# A nanobody on the acidic loops of an S100 protein

The binder covers two neighboring acidic loops, and parts of the adjoining helices, on an S100-A6-like protein from Amia calva.

Target sequence: MSLTDAVRIVSEVFKKYASEDQQKDTLSPDELKKLLKAECSKKGTDCSSKLSEVMKRLDNNKDGQIDIVEFGTLIGMMAKRM

Starting nanobody: QVQLQESGGGLVQAGGSLRLSCAKSGRSSRLFAMGWFRQAPGKEREFVAAIRLFSGSTNYADSVKGRFTILRDKGMNTAYLQMNSLEPEDTAVYYCAAIRGTYYTESNVAFWGQGTQVTVSS

Here is the predicted structure of the unmutated complex.
Amino acid sequence: MSLTDAVRIVSEVFKKYASEDQQKDTLSPDELKKLLKAECSKKGTDCSSKLSEVMKRLDNNKDGQIDIVEFGTLIGMMAKRM
Amino acid sequence: QVQLQESGGGLVQAGGSLRLSCAKSGRSSRLFAMGWFRQAPGKEREFVAAIRLFSGSTNYADSVKGRFTILRDKGMNTAYLQMNSLEPEDTAVYYCAAIRGTYYTESNVAFWGQGTQVTVSS
Repeated sequence: MSLTDAVRIVSEVFKKYASEDQQKDTLSPDELKKLLKAECSKKGTDCSSKLSEVMKRLDNNKDGQIDIVEFGTLIGMMAKRM
Repeated sequence: QVQLQESGGGLVQAGGSLRLSCAKSGRSSRLFAMGWFRQAPGKEREFVAAIRLFSGSTNYADSVKGRFTILRDKGMNTAYLQMNSLEPEDTAVYYCAAIRGTYYTESNVAFWGQGTQVTVSS
């Protein structure tokens, strides 16, 4: 498992759930919630406890679109709660 | 539909300060950032500053870095541009912008304010 694989996986997962608005590559908070629920159900219960803080942030920021850099920051927040 | 209302423009001596405000009203859908562009007489409208609605991260044009600060309230209904150490070259009409794209170009602006004049005298 390599850093290159991790970068590719993050990009692919982001793109899977991002809606296409012709030429935009962002996730809405609701799309990101769907992403987290679907992807974390494959990993078991530890992911659900790591999700609660991120879910609260998404519920508090319903109007802002999220780009891939901000998605990476949220992944880092989840990793920190290990 | 989003409506943007600017205020705070005016005349100021070089070295002085002004604070612009932009109130956003109406339904906000799929917006990425709020920001400011400016247009000097005879020039193209140019990017000044933006703040991302989700993260609060900021970006500035090189010409204003260190002098201008973009701020927002927690509800993200109002953005502010604090302009310090103003120079005559900052004289322009300043437009508030609601941005949908992830690059800060005019084509990615979904909604514009009417503009507010800032004039810096030497």

All structures and outcomes here are computed, with each substitution's effect inferred from how a predictive model rates the interface. Numbering runs sequentially along each chain, without an antibody scheme. Every variant is built on the current lead, initially the starting nanobody, and compared with it.

## The binding loops, CDR1 to CDR3

Binder Phe32 in CDR1 packs against target Gln65 and Asp67. What does p.Phe32His do?

Prediction: The modelled interface deteriorates. Histidine hydrogen-bonds to target Asp67 but stops packing on Gln65, suggesting that the polar bond cannot replace the phenyl ring's coverage.

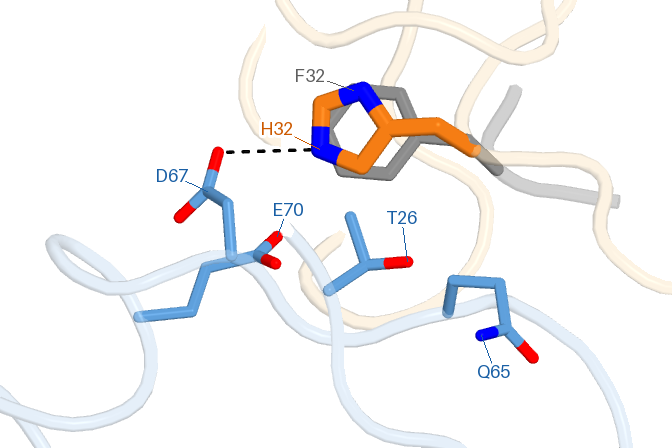
p.Phe32His near target Gln65 and Asp67, with the old side chain gray, the new one orange and target residues blue. Only one of the repeated predictions is pictured each time, with dashes for its possible hydrogen bonds; the text counts only contacts that most of the models share.

Binder Ser55 in CDR2 rests on target Glu70, hydrogen-bonding through both backbone and side chain. How does p.Ser55Tyr fare?

Prediction: It is computed to be strongly unfavorable. The model cannot place the binder reliably, perhaps because a ring is too bulky so close to the helix.

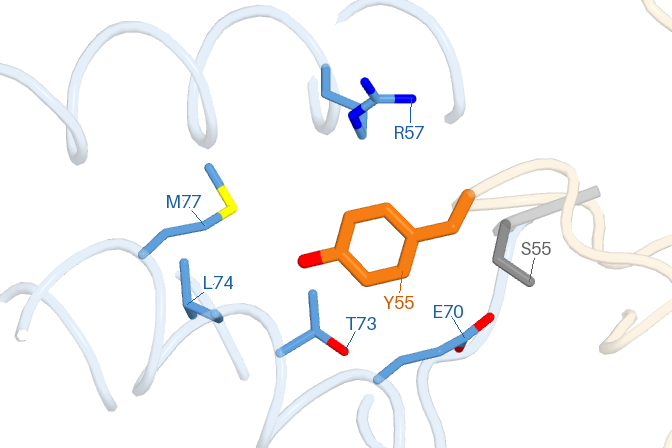
p.Ser55Tyr near target Arg57, Glu70 and Leu74.

Binder Leu53 in CDR2 only grazes target Asn61 and Gly64. What follows from p.Leu53Tyr?

Prediction: This is a poorer predicted binder. Tyrosine grazes the same residues, while binder Phe54 loses its packing on target Gly64. The ring may disturb its neighbor's seating.

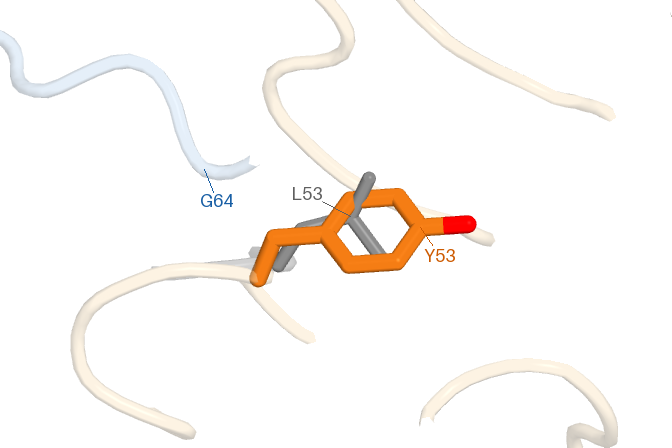
p.Leu53Tyr beside target Gly64.

Binder Gly101 in CDR3 has no consistent target contact. What is the effect of p.Gly101Leu?

Prediction: It is predicted to be deleterious. Leucine merely brushes target Gln23, and binder Arg30 stops packing on target Gln65. The loop may need glycine's flexibility or small size.

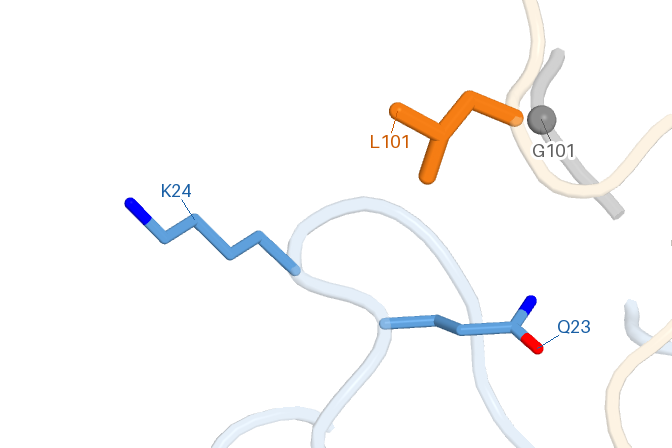
p.Gly101Leu near target Gln23 and Lys24.

## The groove at target Leu58 and its rim

Binder Phe54 in CDR2 lies in a groove formed by target Arg57, Leu58, Asn61, Gly64, Ile66, Glu70 and Leu74. What happens with p.Phe54His?

Prediction: The modelled interface holds roughly steady. Histidine packs on target Pro29, Asn61, Gly64 and Ile66, and forms hydrogen bonds with Asn61 and the Asp63 backbone. These may offset the lost hydrophobic contact with target Leu58 and Leu74.

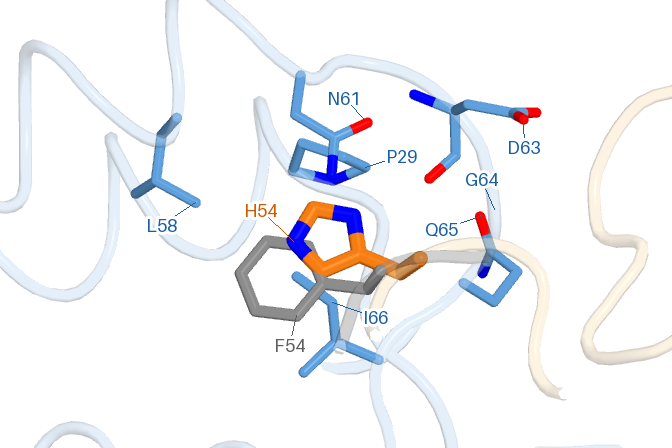
p.Phe54His among target Pro29, Asn61, Asp63 and Ile66.

How does p.Phe32Trp affect the design, given the binder phenylalanine's packing on target Gln65 and Asp67?

Prediction: The modelled interface deteriorates sharply, and no dependable binding arrangement emerges. The double ring is probably too large for this site.

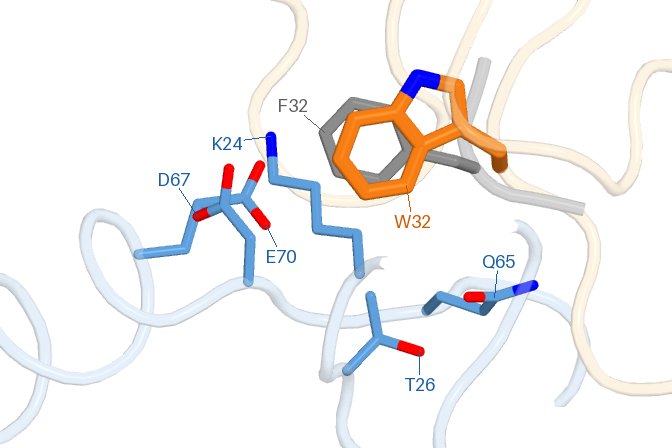
p.Phe32Trp near target Thr26, Gln65 and Asp67.

Binder Ser55 offers its hydroxyl to target Glu70. What results from p.Ser55Gly?

Prediction: The substitution is computed to be unfavorable. Glycine only skims target Arg57, Asn61 and Glu70, and binder Arg52 loses its salt bridge to Glu70. Serine's hydrogen bonds likely anchor this stretch of CDR2.

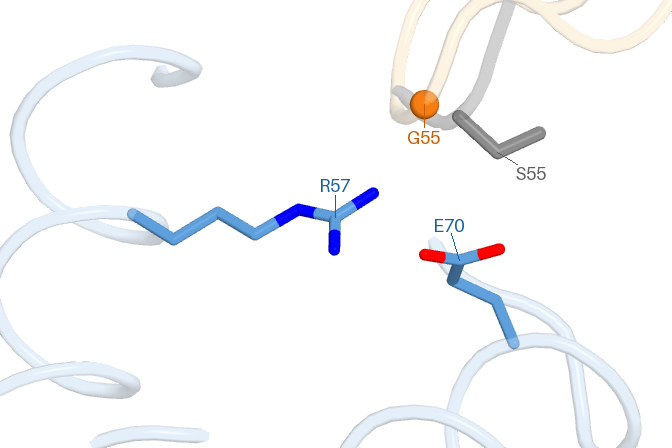
p.Ser55Gly near target Arg57 and Glu70.

What about p.Phe32Val, which replaces the binder ring lying on target Gln65 and Asp67?

Prediction: A poorer predicted binder results. Valine scarcely reaches target Thr26 and Gln65 and seems too short, even though binder Arg30 and Phe54 gain hydrogen bonds to target Gln65 and Asn61, respectively.

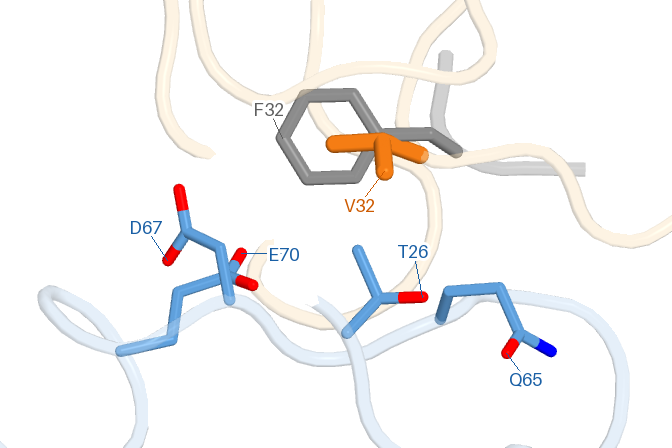
p.Phe32Val near target Thr26, Gln65 and Asp67.

## The polar surface around target Gln65 and Asp67

Binder Arg30 in CDR1 forms a salt bridge with target Glu31 and packs on Gln65. What does p.Arg30Asn do?

Prediction: It is predicted to be strongly deleterious, leaving the binder's placement uncertain. Asparagine removes both charge and reach, and this variant alone cannot separate the two.

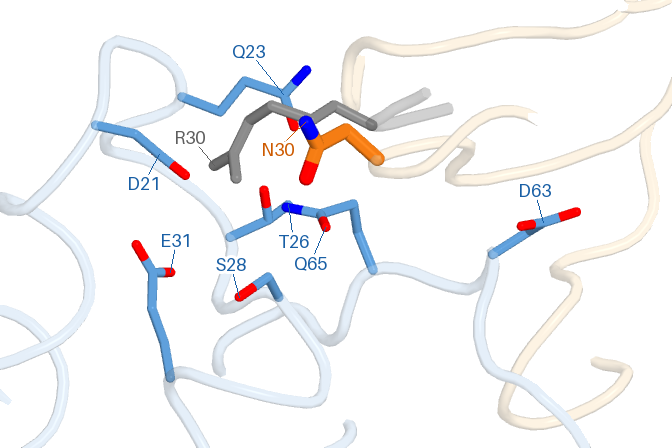
p.Arg30Asn near target Glu31 and Gln65.

Binder Ser28 in CDR1 makes only glancing contact with target Asp63. How does p.Ser28Asn fare?

Prediction: It is computed to be neutral, and the current lead stays. Asparagine packs on and hydrogen-bonds to target Asp63, and binder Arg100 meets target Gln23. Such peripheral contacts may do little more than replace contacts with water.

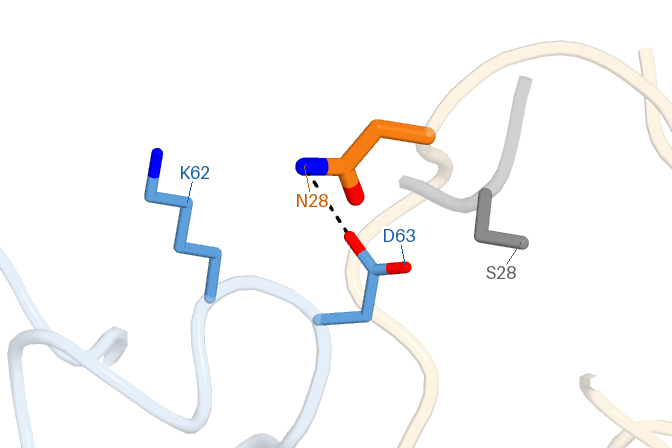
p.Ser28Asn near target Lys62 and Asp63.

Binder Arg52 in CDR2 forms salt bridges with target Asp67 and Glu70. What is the effect of p.Arg52Lys?

Prediction: The modelled interface improves, and this variant becomes the current lead. Lysine keeps only the bridge to target Asp67, while the backbone of binder Phe54 gains a hydrogen bond to target Asn61. The slimmer cation may let CDR2 settle more comfortably.

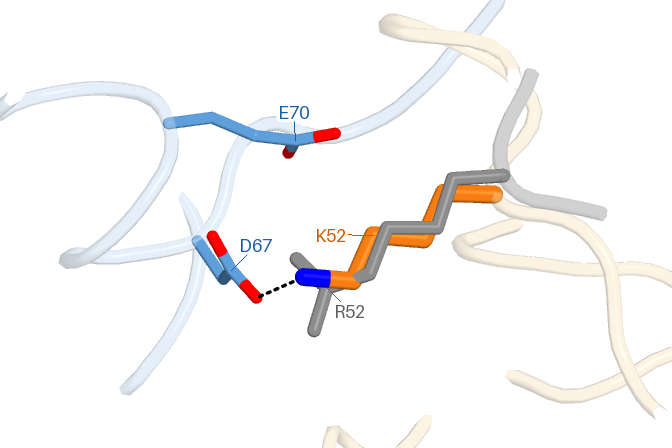
p.Arg52Lys near target Asp67 and Glu70.

## The loop at target Asn61 and its surroundings

With Lys52 in place, binder Phe54 still occupies the groove lined by target Leu58, Ile66 and Leu74. What follows from p.Phe54Trp?

Prediction: This better predicted binder takes over as the current lead. Tryptophan keeps the groove contacts except target Gly64 and adds a hydrogen bond to the Asn61 backbone. The binder framework also engages: Arg72 forms a salt bridge with target Asp63, and Lys74 hydrogen-bonds to target Asn61 and packs on Asp63. Indole plausibly combines phenylalanine's packing with hydrogen bonding like histidine's.

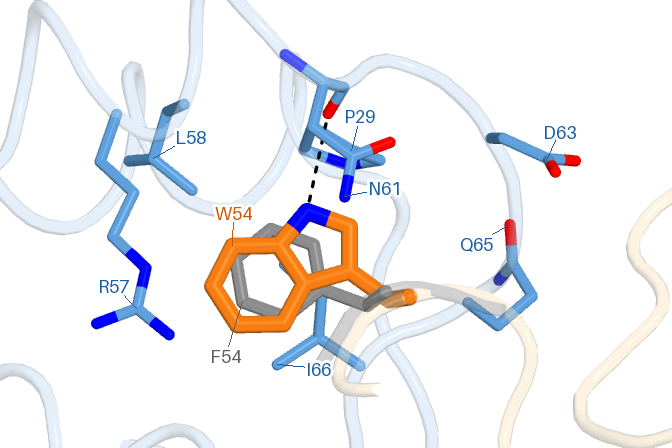
p.Phe54Trp among target Arg57, Leu58, Asn61 and Ile66.

In the current lead, binder Arg30 pairs with target Glu31 and lies along Gln65. What happens with p.Arg30Gln?

Prediction: The substitution is predicted to be neutral and is not kept. Glutamine loses the salt bridge but still packs on target Gln65, and its backbone hydrogen-bonds to target Gln23. Length may matter more than charge, although asparagine was tested on an earlier lead.

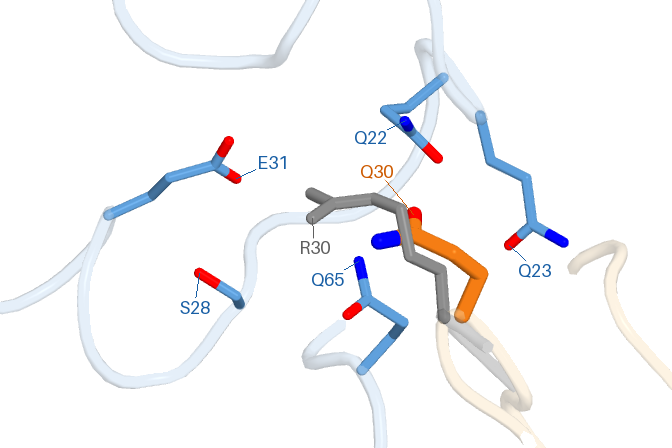
p.Arg30Gln near target Gln23, Glu31 and Gln65.

Binder Gly101 still lacks a stable target partner. How does p.Gly101Asn fare?

Prediction: The modelled interface deteriorates. Asparagine lightly touches target Gln23, Asp25 and Thr26. Binder Arg30 and Leu53 gain packing on target Asp21 and Asp63, respectively, while binder Lys74 loses its packing on Asp63. With both leucine and asparagine disfavored, the loop's shape may depend on glycine.

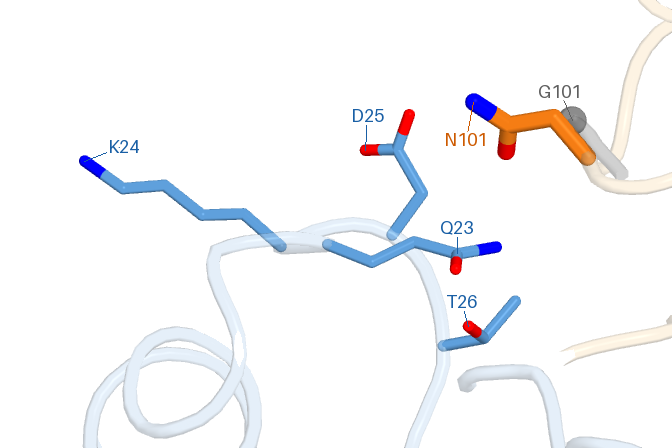
p.Gly101Asn near target Gln23, Asp25 and Thr26.

## Where CDR1 and CDR2 meet the target

Binder Phe32 now packs on target Thr26 as well as Gln65 and Asp67. What does p.Phe32Tyr do?

Prediction: It is computed to be unfavorable. Tyrosine retains that packing and adds a hydrogen bond to target Asp67, so the contacts do not explain the decline.

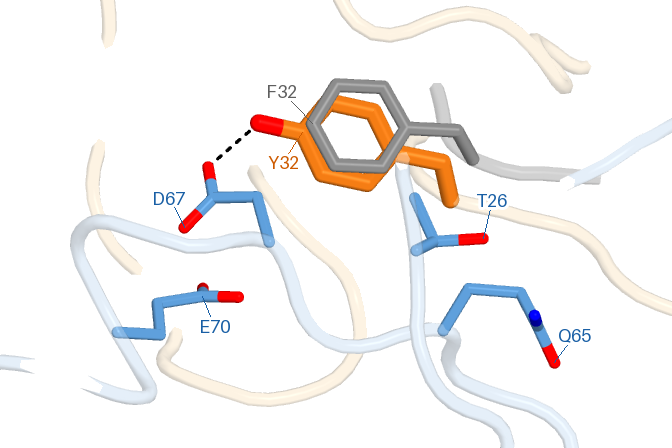
p.Phe32Tyr near target Thr26, Gln65 and Asp67.

Binder Leu53 now packs on target Gly64. What is the effect of p.Leu53Tyr in this setting?

Prediction: It yields a much poorer predicted binder. Tyrosine only brushes target Asn61 and Gly64. Binder Trp54 gains a backbone hydrogen bond to target Arg57 but loses its bond to the Asn61 backbone. Binder Arg72 loses its salt bridge and Lys74 its hydrogen bond, suggesting that the ring dislodges the surrounding network.

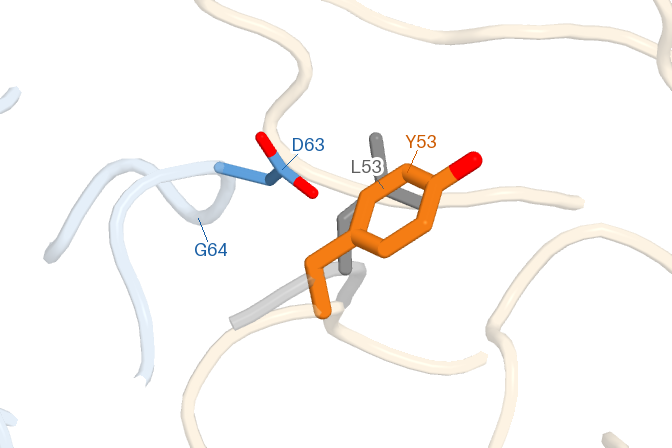
p.Leu53Tyr near target Asp63 and Gly64.

What results from p.Phe32Ala, where the binder ring covers target Thr26, Gln65 and Asp67?

Prediction: The modelled interface deteriorates greatly. Alanine keeps only a faint contact with target Gln65, presumably leaving a gap.

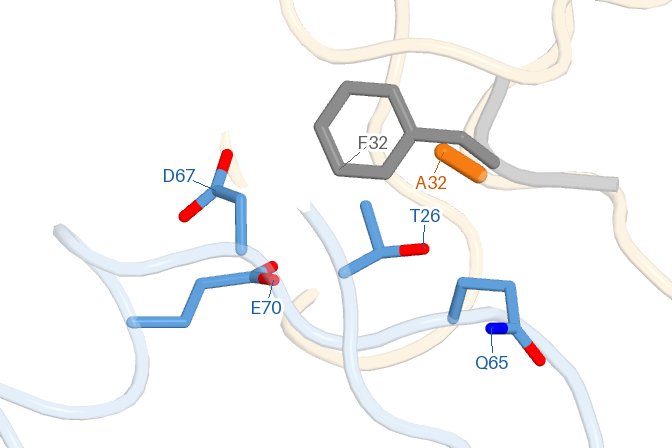
p.Phe32Ala near target Thr26, Gln65 and Asp67.

Binder Ser55 still packs on target Glu70 and bonds to it through backbone and hydroxyl. How does p.Ser55Asn fare?

Prediction: It is predicted to be severely deleterious. Asparagine hydrogen-bonds to target Glu70 but loses the backbone bond and packing. Binder Trp54 loses its bond to the target Asn61 backbone, and binder Lys74 loses its contacts. Even modest extra bulk may push CDR2 out of position.

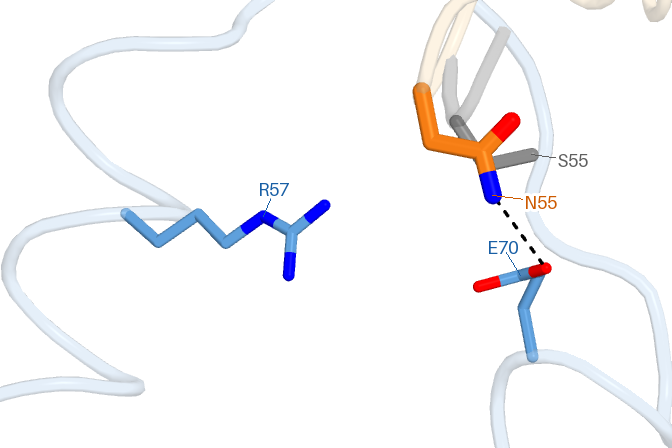
p.Ser55Asn near target Arg57 and Glu70.

## The whole interface

The best design carries p.Arg52Lys/p.Phe54Trp. It is a far better predicted binder than the start, though its modelled interface is only moderately confident.

Final sequence: QVQLQESGGGLVQAGGSLRLSCAKSGRSSRLFAMGWFRQAPGKEREFVAAIKLWSGSTNYADSVKGRFTILRDKGMNTAYLQMNSLEPEDTAVYYCAAIRGTYYTESNVAFWGQGTQVTVSS

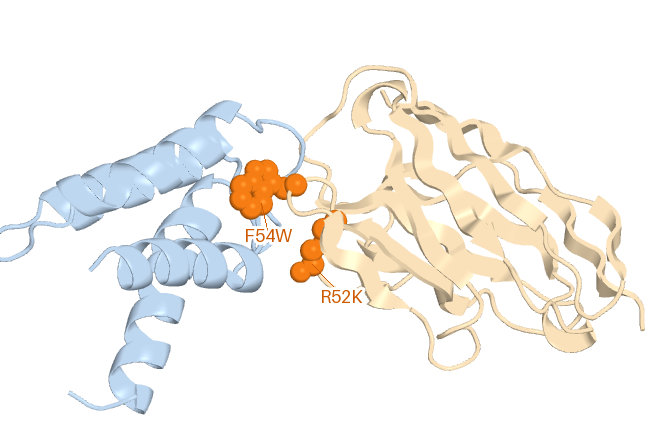
The final complex, with the target pale blue, the binder pale orange and the side chains changed from the start as orange spheres.

## What this target wants from a binder

The predictions favor an interface centered on CDR2. Binder position 54 does best with tryptophan, which fills the groove at target Leu58, Ile66 and Leu74 while hydrogen-bonding to Asn61. Around it they favor lysine at 52 against target Asp67, leucine at 53 against Gly64, and serine at 55 against Glu70. Binder framework residues Arg72 and Lys74 add contacts with the target's acidic loop, though neither was varied.

In CDR1, the predictions favor phenylalanine at binder position 32 and a long polar side chain, arginine or glutamine, at 30. Both lie on target Gln65, whose backbone pairs with that of binder Leu31. Position 28 tolerates serine or asparagine.

They argue against tyrosine at binder position 53, asparagine at 30, replacing Gly101, and going either larger or smaller at 32 or 55. An added hydrogen bond alone is a poor guide: on this surface, the model appears to reward it when the side chain also fits.